# Side-chain changes in a nanobody against a STAS/SEC14 domain-containing protein

Target, a STAS/SEC14 domain-containing protein from Cytophagales: MKIFESKYKSVAYQEDLSLMITRWNPDSIELDESTFKTQIKAWLSEVKRLKPSCLLIDTTHFKFIIEPTVQDWFDQEVFSAYSKAGVQKKAFLMSQDVFTQVALQQHTDEVTNQTFEVAFFSTEEEALGWLKK

Starting nanobody, numbered sequentially along the chain: EVQLQASGGGFVQPGGSLRLSCAASGATFNVVAMGWFRQAPGKEREFVSAINAASPSTHYYADSVKGRFTISRDNSKNTVYLQMNSLRAEDTATYYCAWLYATRSGRLYAYWGQGTQVTVSS

Modelled complex:
């Protein structure tokens, strides 16, 4: 069931799977930092309300470049919400474009305190298969 | 301490084959993919291939290697492989394996191992 739609993304919830699905639109290229934060806060409100155990994030059309300070803000905002909601699994749909950006980065030890499983896939069918396990 | 050890490089004629392997010692939680990247002298490091850490497997290839290279993994040995066929002079580079992990927002970071040299020349 679709529960939210904006110019930039759609959010749906499937109660029988305790699954929240987020799909970013190509219009995400028009985001700025303030608008992105507003979209994330609205999304987090639904996470807190629905308490999904599983998340699917379709980033295959996501065009906004998240700068490091926005990344830090995001990590701070989601930490408590995921823990309180009982999120167990998060799947990303990603294209190979993400790997070309990684080739320019060095190692980092900044990812800590993860209490849920993360995986990514190229197709929704693969992601849903993993989430149902 | 996590260590990534890439091996299997060497000198090969054009059209030849090599098989690279990358074994990890130590555990890295939150790893979402393993991958191969390469860097030729005077060039930027570039993506070659990646495989996700979860099942079912998803395989990714740069356009320049598609159809010639095959990535695979053996989870029981904590090892990823890159089979390189139909090698060309432009494949000459230092090849690096990497463990990739994702932040909560989905940004990918790499932990790099030592590289192994591949040289394709007549």

All structures and binding changes here are computational predictions, not measurements.

## Variant 1

The nanobody's threonine 58 was changed to leucine, arginine 104 to phenylalanine and glycine 106 to tyrosine. Thr58, in CDR2, had hydrogen-bonded to target Glu126. In CDR3, Arg104 had packed against target Phe74, Asp75, Val78 and Phe79, with a backbone hydrogen bond to Lys90, while Gly106 grazed target Phe92 and Met94.

The calculation strongly disfavored this variant, so the starting design remained the incumbent, the best so far. No reliable binding pose emerged to explain why.

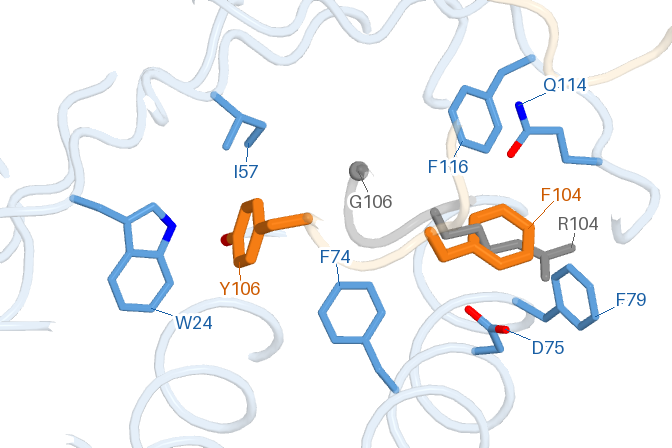
Arginine 104 to phenylalanine and glycine 106 to tyrosine near target Trp24, Phe74 and Phe79, with old side chains gray, new ones orange and target residues blue. The close-ups each come from a single predicted structure, whose polar contacts are dashed; the text counts only contacts that most of the models share.

## Variant 2

Arginine 104 to phenylalanine and glycine 106 to tyrosine were now joined by asparagine 30 to glycine. Asn30, in CDR1, had rested against target Gln114.

The predicted effect was strongly negative. Again the pose was uncertain, which cast suspicion on the shared CDR3 pair.

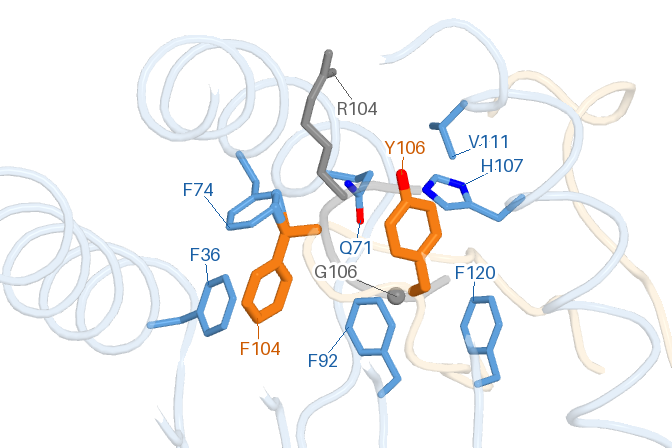
Arginine 104 to phenylalanine and glycine 106 to tyrosine near target Phe36, Phe74 and Phe92.

## Variant 3

Arginine 104 to phenylalanine and glycine 106 to tyrosine were tested alone, replacing the residues beside target Phe74 and Phe92.

The pair was predicted to diminish binding greatly and gave no dependable pose. Two new rings so close together may have been hard to seat in this background.

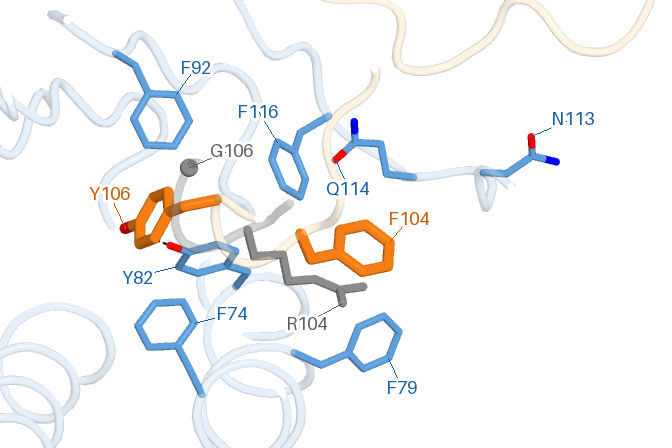
Arginine 104 to phenylalanine and glycine 106 to tyrosine near target Phe74, Phe79 and Tyr82.

## Variant 4

The changes were valine 32 to alanine in CDR1 and tyrosine 101 to glycine in CDR3. Val32 had packed on target strand residues Val118 and Phe120, and Tyr101 on target Val111.

This variant was heavily disfavored by the calculation. Its placement was unresolved, but both changes removed nonpolar surface, plausibly at the expense of packing.

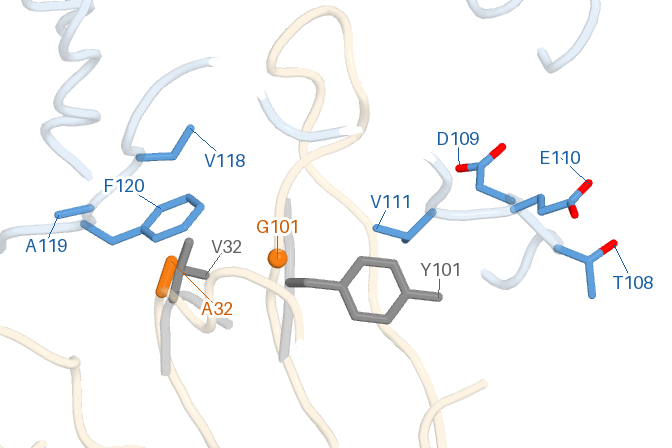
Valine 32 to alanine and tyrosine 101 to glycine near target Val111, Val118 and Phe120.

## Variant 5

This variant changed serine 55 to alanine, tyrosine 101 to histidine and leucine 108 to serine. The backbone of Ser55 had hydrogen-bonded to target Lys133, and Tyr101 had touched target Val111. Leu108 had lain against target Met94, Val98, Phe99 and Val102.

Predicted binding fell sharply, with no trustworthy pose. A small polar serine seems ill-suited to that hydrophobic patch, although its effect was not isolated.

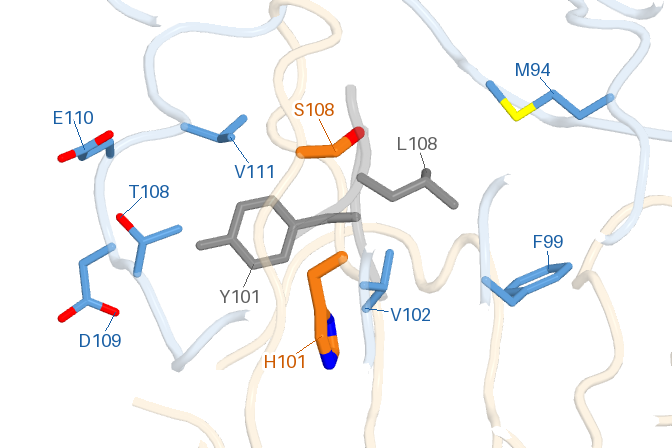
Leucine 108 to serine and tyrosine 101 to histidine, overlaid on the incumbent's pose near target Met94, Phe99 and Val111.

## Variant 6

Asparagine 30 to tyrosine was paired with tyrosine 101 to methionine, altering the residues against target Gln114 and Val111, respectively.

The predicted effect was severely negative. Without a settled pose, the cause remained unclear.

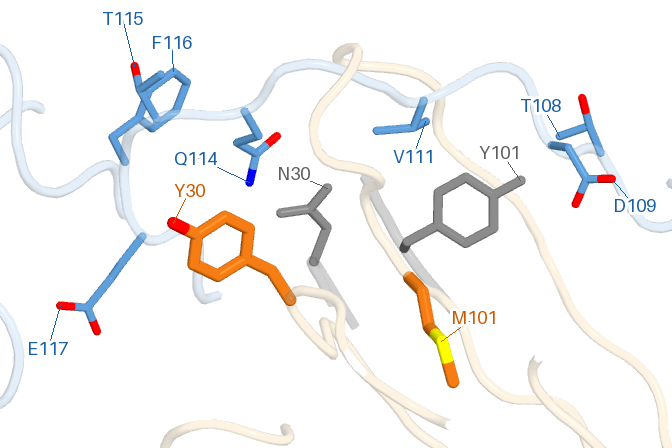
Asparagine 30 to tyrosine and tyrosine 101 to methionine, overlaid on the incumbent's pose near target Val111 and Gln114.

## Variant 7

Serine 105 to histidine accompanied leucine 108 to tyrosine. Ser105 had hydrogen-bonded to target Gln71 and touched Phe74; Leu108 had covered the patch around target Met94.

The calculation strongly disfavored the pair and could not place it confidently. Either ring might have crowded a site that fitted the smaller original.

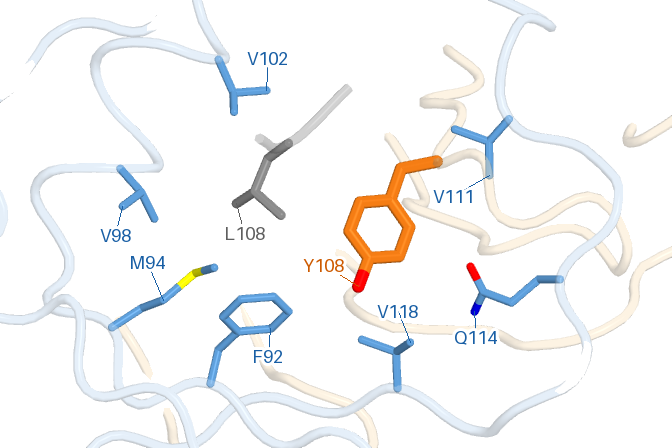
Leucine 108 to tyrosine, overlaid on the incumbent's pose near target Met94, Val98 and Val102.

## Variant 8

Alanine 33 was changed to tyrosine and serine 57 to glycine. Ala33 had packed on target Phe120, whereas Ser57 only brushed target Glu126.

The variant was predicted to diminish binding. Tyr33 reached target Phe99 as well as Phe120, and Gly57 made no stable contact. Nanobody Ala102 and Leu108 gained contact with target Phe120, but nanobody Tyr60 lost it, and Leu108 left target Met94. The larger ring may simply have displaced its neighbors.

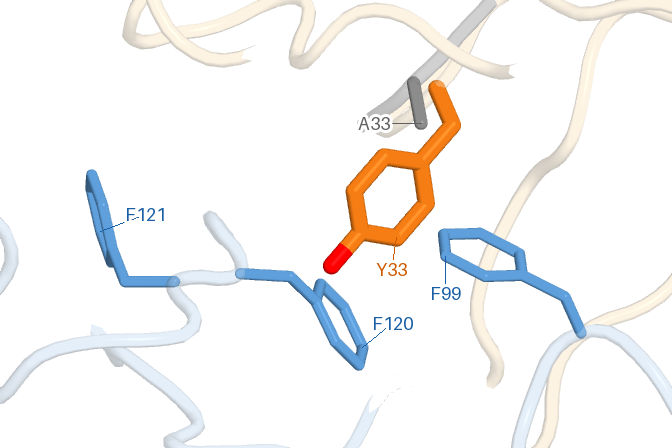
Alanine 33 to tyrosine near target Phe99, Phe120 and Phe121.

## Variant 9

The changes were valine 32 to alanine, serine 55 to aspartate and tyrosine 111 to glutamine. Val32 had touched target Val118 and Phe120, Ser55 had bonded to target Lys133, and Tyr111 had no lasting target contact.

The predicted effect was strongly negative, and the pose unreliable. Sharing Ala32 with variant 4 suggested, without proving, that valine's packing mattered.

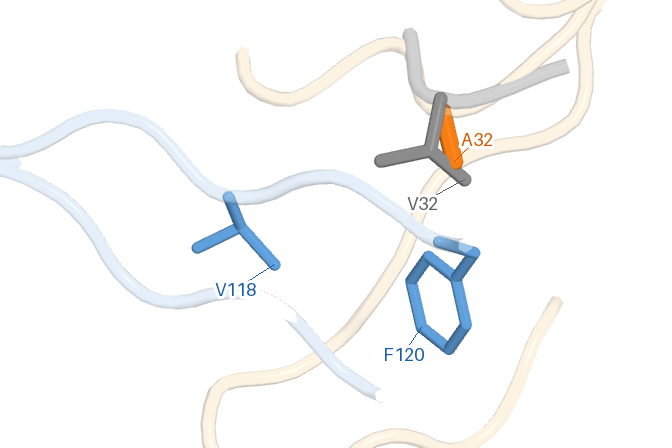
Valine 32 to alanine near target Val118 and Phe120.

## Variant 10

This variant combined asparagine 30 to histidine, proline 56 to glutamate and arginine 107 to tryptophan. Asn30 had touched target Gln114 and Pro56 target Glu126; Arg107 had skimmed target Ile66, Pro68, Gln71 and Gln105.

The calculation disfavored it. His30 hydrogen-bonded to the target backbone at Thr112 and Gln114, and Trp107 packed on target Ile66, Gln71 and Phe74. However, Glu56 held no steady contact, and nanobody Thr58 lost its bond to target Glu126. Repulsion between the glutamates may have outweighed the gains.

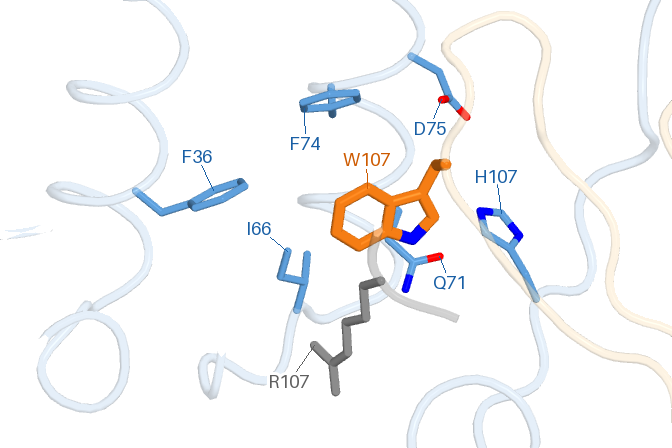
Arginine 107 to tryptophan near target Ile66, Gln71 and Phe74, with the old binder overlaid on the new pose.

## Variant 11

Valine 32 to isoleucine came with alanine 110 to valine. Val32 had sat on target Val118 and Phe120, while Ala110 lightly touched target Val102, Gln106 and Thr108.

These modest enlargements were predicted to diminish binding greatly. No clear pose formed; tight space at either site is one possible explanation.

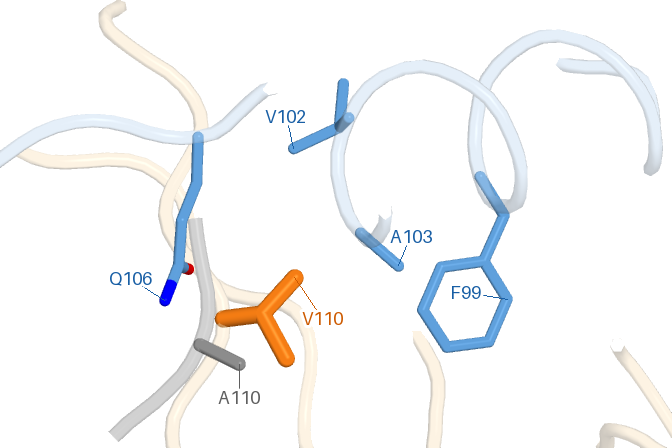
Alanine 110 to valine near target Val102, Ala103 and Gln106.

## Variant 12

Alanine 54 was changed to proline and serine 105 to arginine. Ala54 had packed on target Phe121 and Trp130, and Ser105 had bonded to target Gln71.

The variant was heavily disfavored by the calculation, with its pose in doubt. Proline might have strained CDR2, or arginine overfilled the serine's site.

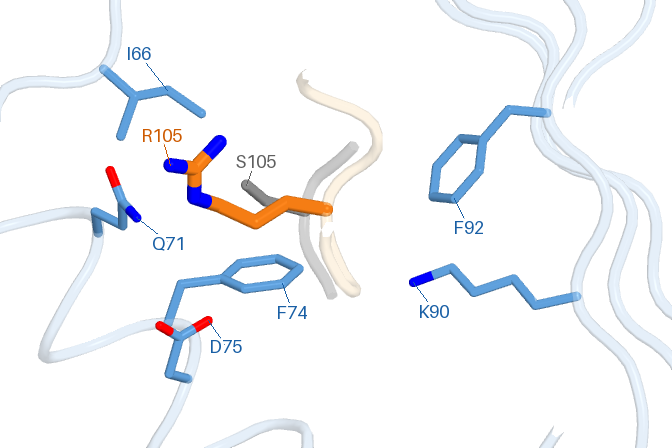
Serine 105 to arginine near target Gln71, Phe74 and Asp75.

## Variant 13

Threonine 58 to phenylalanine was combined with glycine 106 to tyrosine. Thr58 had bonded to target Glu126, and Gly106 had grazed target Phe92 and Met94.

The predicted effect was strongly negative. No credible pose was available to separate the two rings' contributions.

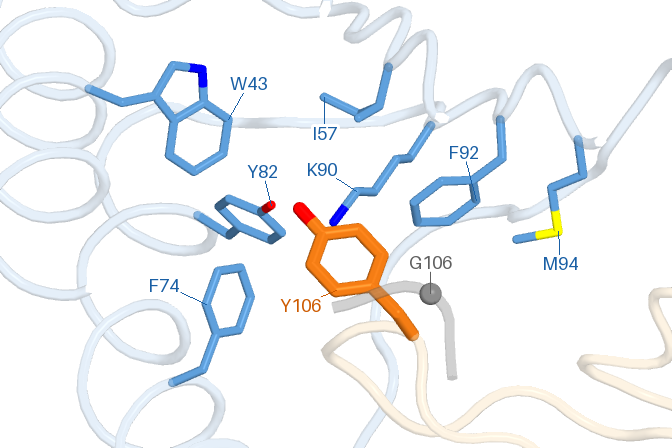
Glycine 106 to tyrosine, overlaid on the incumbent's pose near target Ile57, Phe74 and Phe92.

## Variant 14

The changes were asparagine 30 to glycine, threonine 58 to leucine and arginine 104 to phenylalanine. The old residues had contacted target Gln114, Glu126 and the Phe74 region, respectively.

This combination was predicted to boost binding and became the incumbent. Gly30 made only glancing contact, Leu58 packed on target Phe121 and Glu126, and Phe104 on target Phe36 and Phe74. Nanobody Val32 also gained target Ala119, and Ala102 gained target Phe92. Nonpolar side chains plausibly suited these aromatic surfaces, though no single change could be credited.

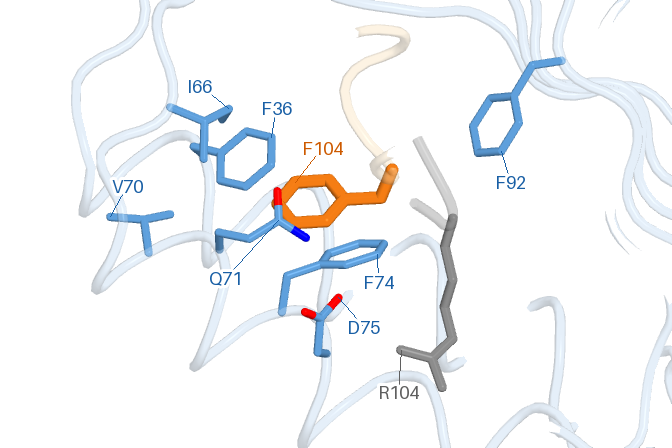
Arginine 104 to phenylalanine near target Phe36 and Phe74, with the old binder overlaid on the new pose.

## Variant 15

On the new incumbent, serine 55 was changed to aspartate and glycine 106 to tyrosine. Ser55 had only brushed target Phe121, and Gly106 target Thr59, Phe92, Met94 and Val98.

The calculation favored this variant, which became the incumbent. Asp55 remained peripheral. Tyr106 packed among target Trp24, Ile57, Thr59, Phe62, Phe74 and Phe92 and hydrogen-bonded to Trp24. Nanobody Tyr109 gained a bond to target Gln71, while Tyr60 and Tyr61 lost target Gln96.

Filling this hydrophobic pocket probably helped, although Tyr106 was not tested alone. Its appearance in the disfavored variants 1, 2, 3 and 13 suggests that any benefit depended on the accompanying residues.

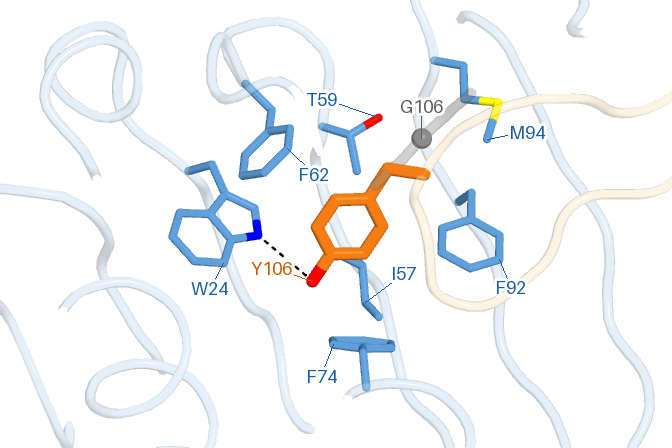
Glycine 106 to tyrosine among target Trp24, Ile57, Phe62 and Phe92.

## Variant 16

Leucine 58 to asparagine was paired with alanine 102 to tryptophan. Leu58 had packed on target Phe121 and Glu126, and Ala102 on target Phe92.

The predicted effect was strongly negative. Asn58 hydrogen-bonded to target Glu126 but gave up Phe121. Trp102 reached target Met94, which nanobody Leu108 lost, and nanobody Tyr109 no longer bonded to target Gln71. Lost nonpolar packing and crowding in CDR3 could both have contributed.

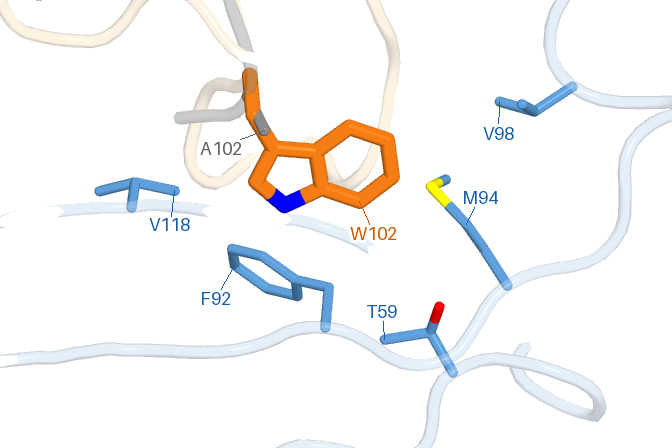
Alanine 102 to tryptophan near target Phe92 and Met94.

## Variant 17

The changes were alanine 33 to isoleucine and tyrosine 101 to phenylalanine. Ala33 had touched target Phe120; Tyr101 by now had no persistent target contact.

The pair was predicted to diminish binding. Phe101 stayed unengaged. Ile33 added target Phe99, but nanobody Ala50 and Leu108 both lost that residue. As in variant 8, bulk at position 33 seemed to compete with existing packing.

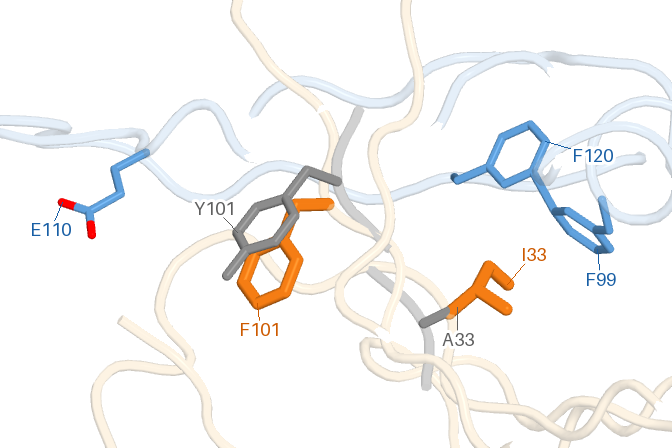
Alanine 33 to isoleucine and tyrosine 101 to phenylalanine near target Phe99, Glu110 and Phe120.

## Variant 18

Asparagine 52 to tryptophan accompanied leucine 58 to phenylalanine. Asn52 had hydrogen-bonded to the backbone of target Phe120, and Leu58 had packed on target Phe121 and Glu126.

The calculation strongly disfavored the variant and found no convincing pose. The added bulk may have disrupted the close fit against the target strand.

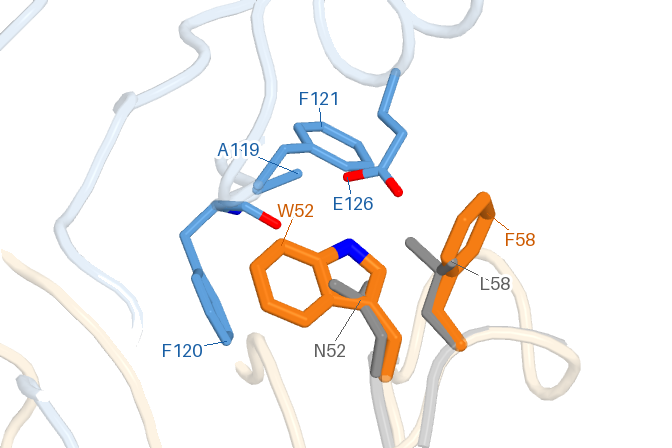
Asparagine 52 to tryptophan and leucine 58 to phenylalanine, overlaid on the incumbent's pose near target Phe120, Phe121 and Glu126.

## What the predictions favor

Variant 15 was the best overall, carrying Gly30, Asp55, Leu58, Phe104 and Tyr106. It was predicted to bind far better than the start, with moderate confidence in its interface.

Final nanobody: EVQLQASGGGFVQPGGSLRLSCAASGATFGVVAMGWFRQAPGKEREFVSAINAADPSLHYYADSVKGRFTISRDNSKNTVYLQMNSLRAEDTATYYCAWLYATFSYRLYAYWGQGTQVTVSS

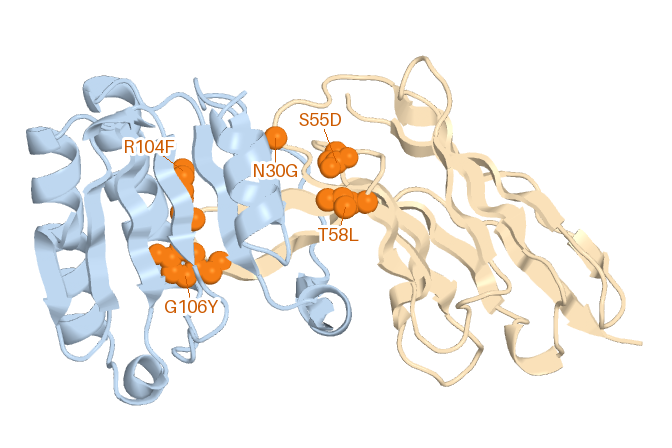
The final complex, with the target pale blue, the nanobody pale orange and side chains differing from the start as orange spheres.

The predictions favor hydrophobic packing led by CDR3. In the final model, nanobody Phe104 lay against target Phe74, Val78, Phe79 and Tyr82, and Tyr106 supplied a ring and a hydrogen bond in the target's Trp24 pocket. This aromatic pair was favored only with Gly30, Asp55 and Leu58 also present. Nanobody Leu108 covered target Met94, Val98, Phe99 and Val102, while framework Phe47 and Tyr60 also met target Phe99.

Along the target strand from Val118 to Phe121, the predictions favor modest side chains: valine at nanobody position 32, alanine at 33, a hydrogen-bonding asparagine at 52 and leucine at 58.

Although most changes were tested in groups, the predictions argue against enlarging nanobody Ala33, Asn52, Ala102, Ser105 or Ala110, replacing Val32 or Leu108, or putting glutamate at position 56, near target Glu126. They favor added bulk where the target has room and existing packing can be kept.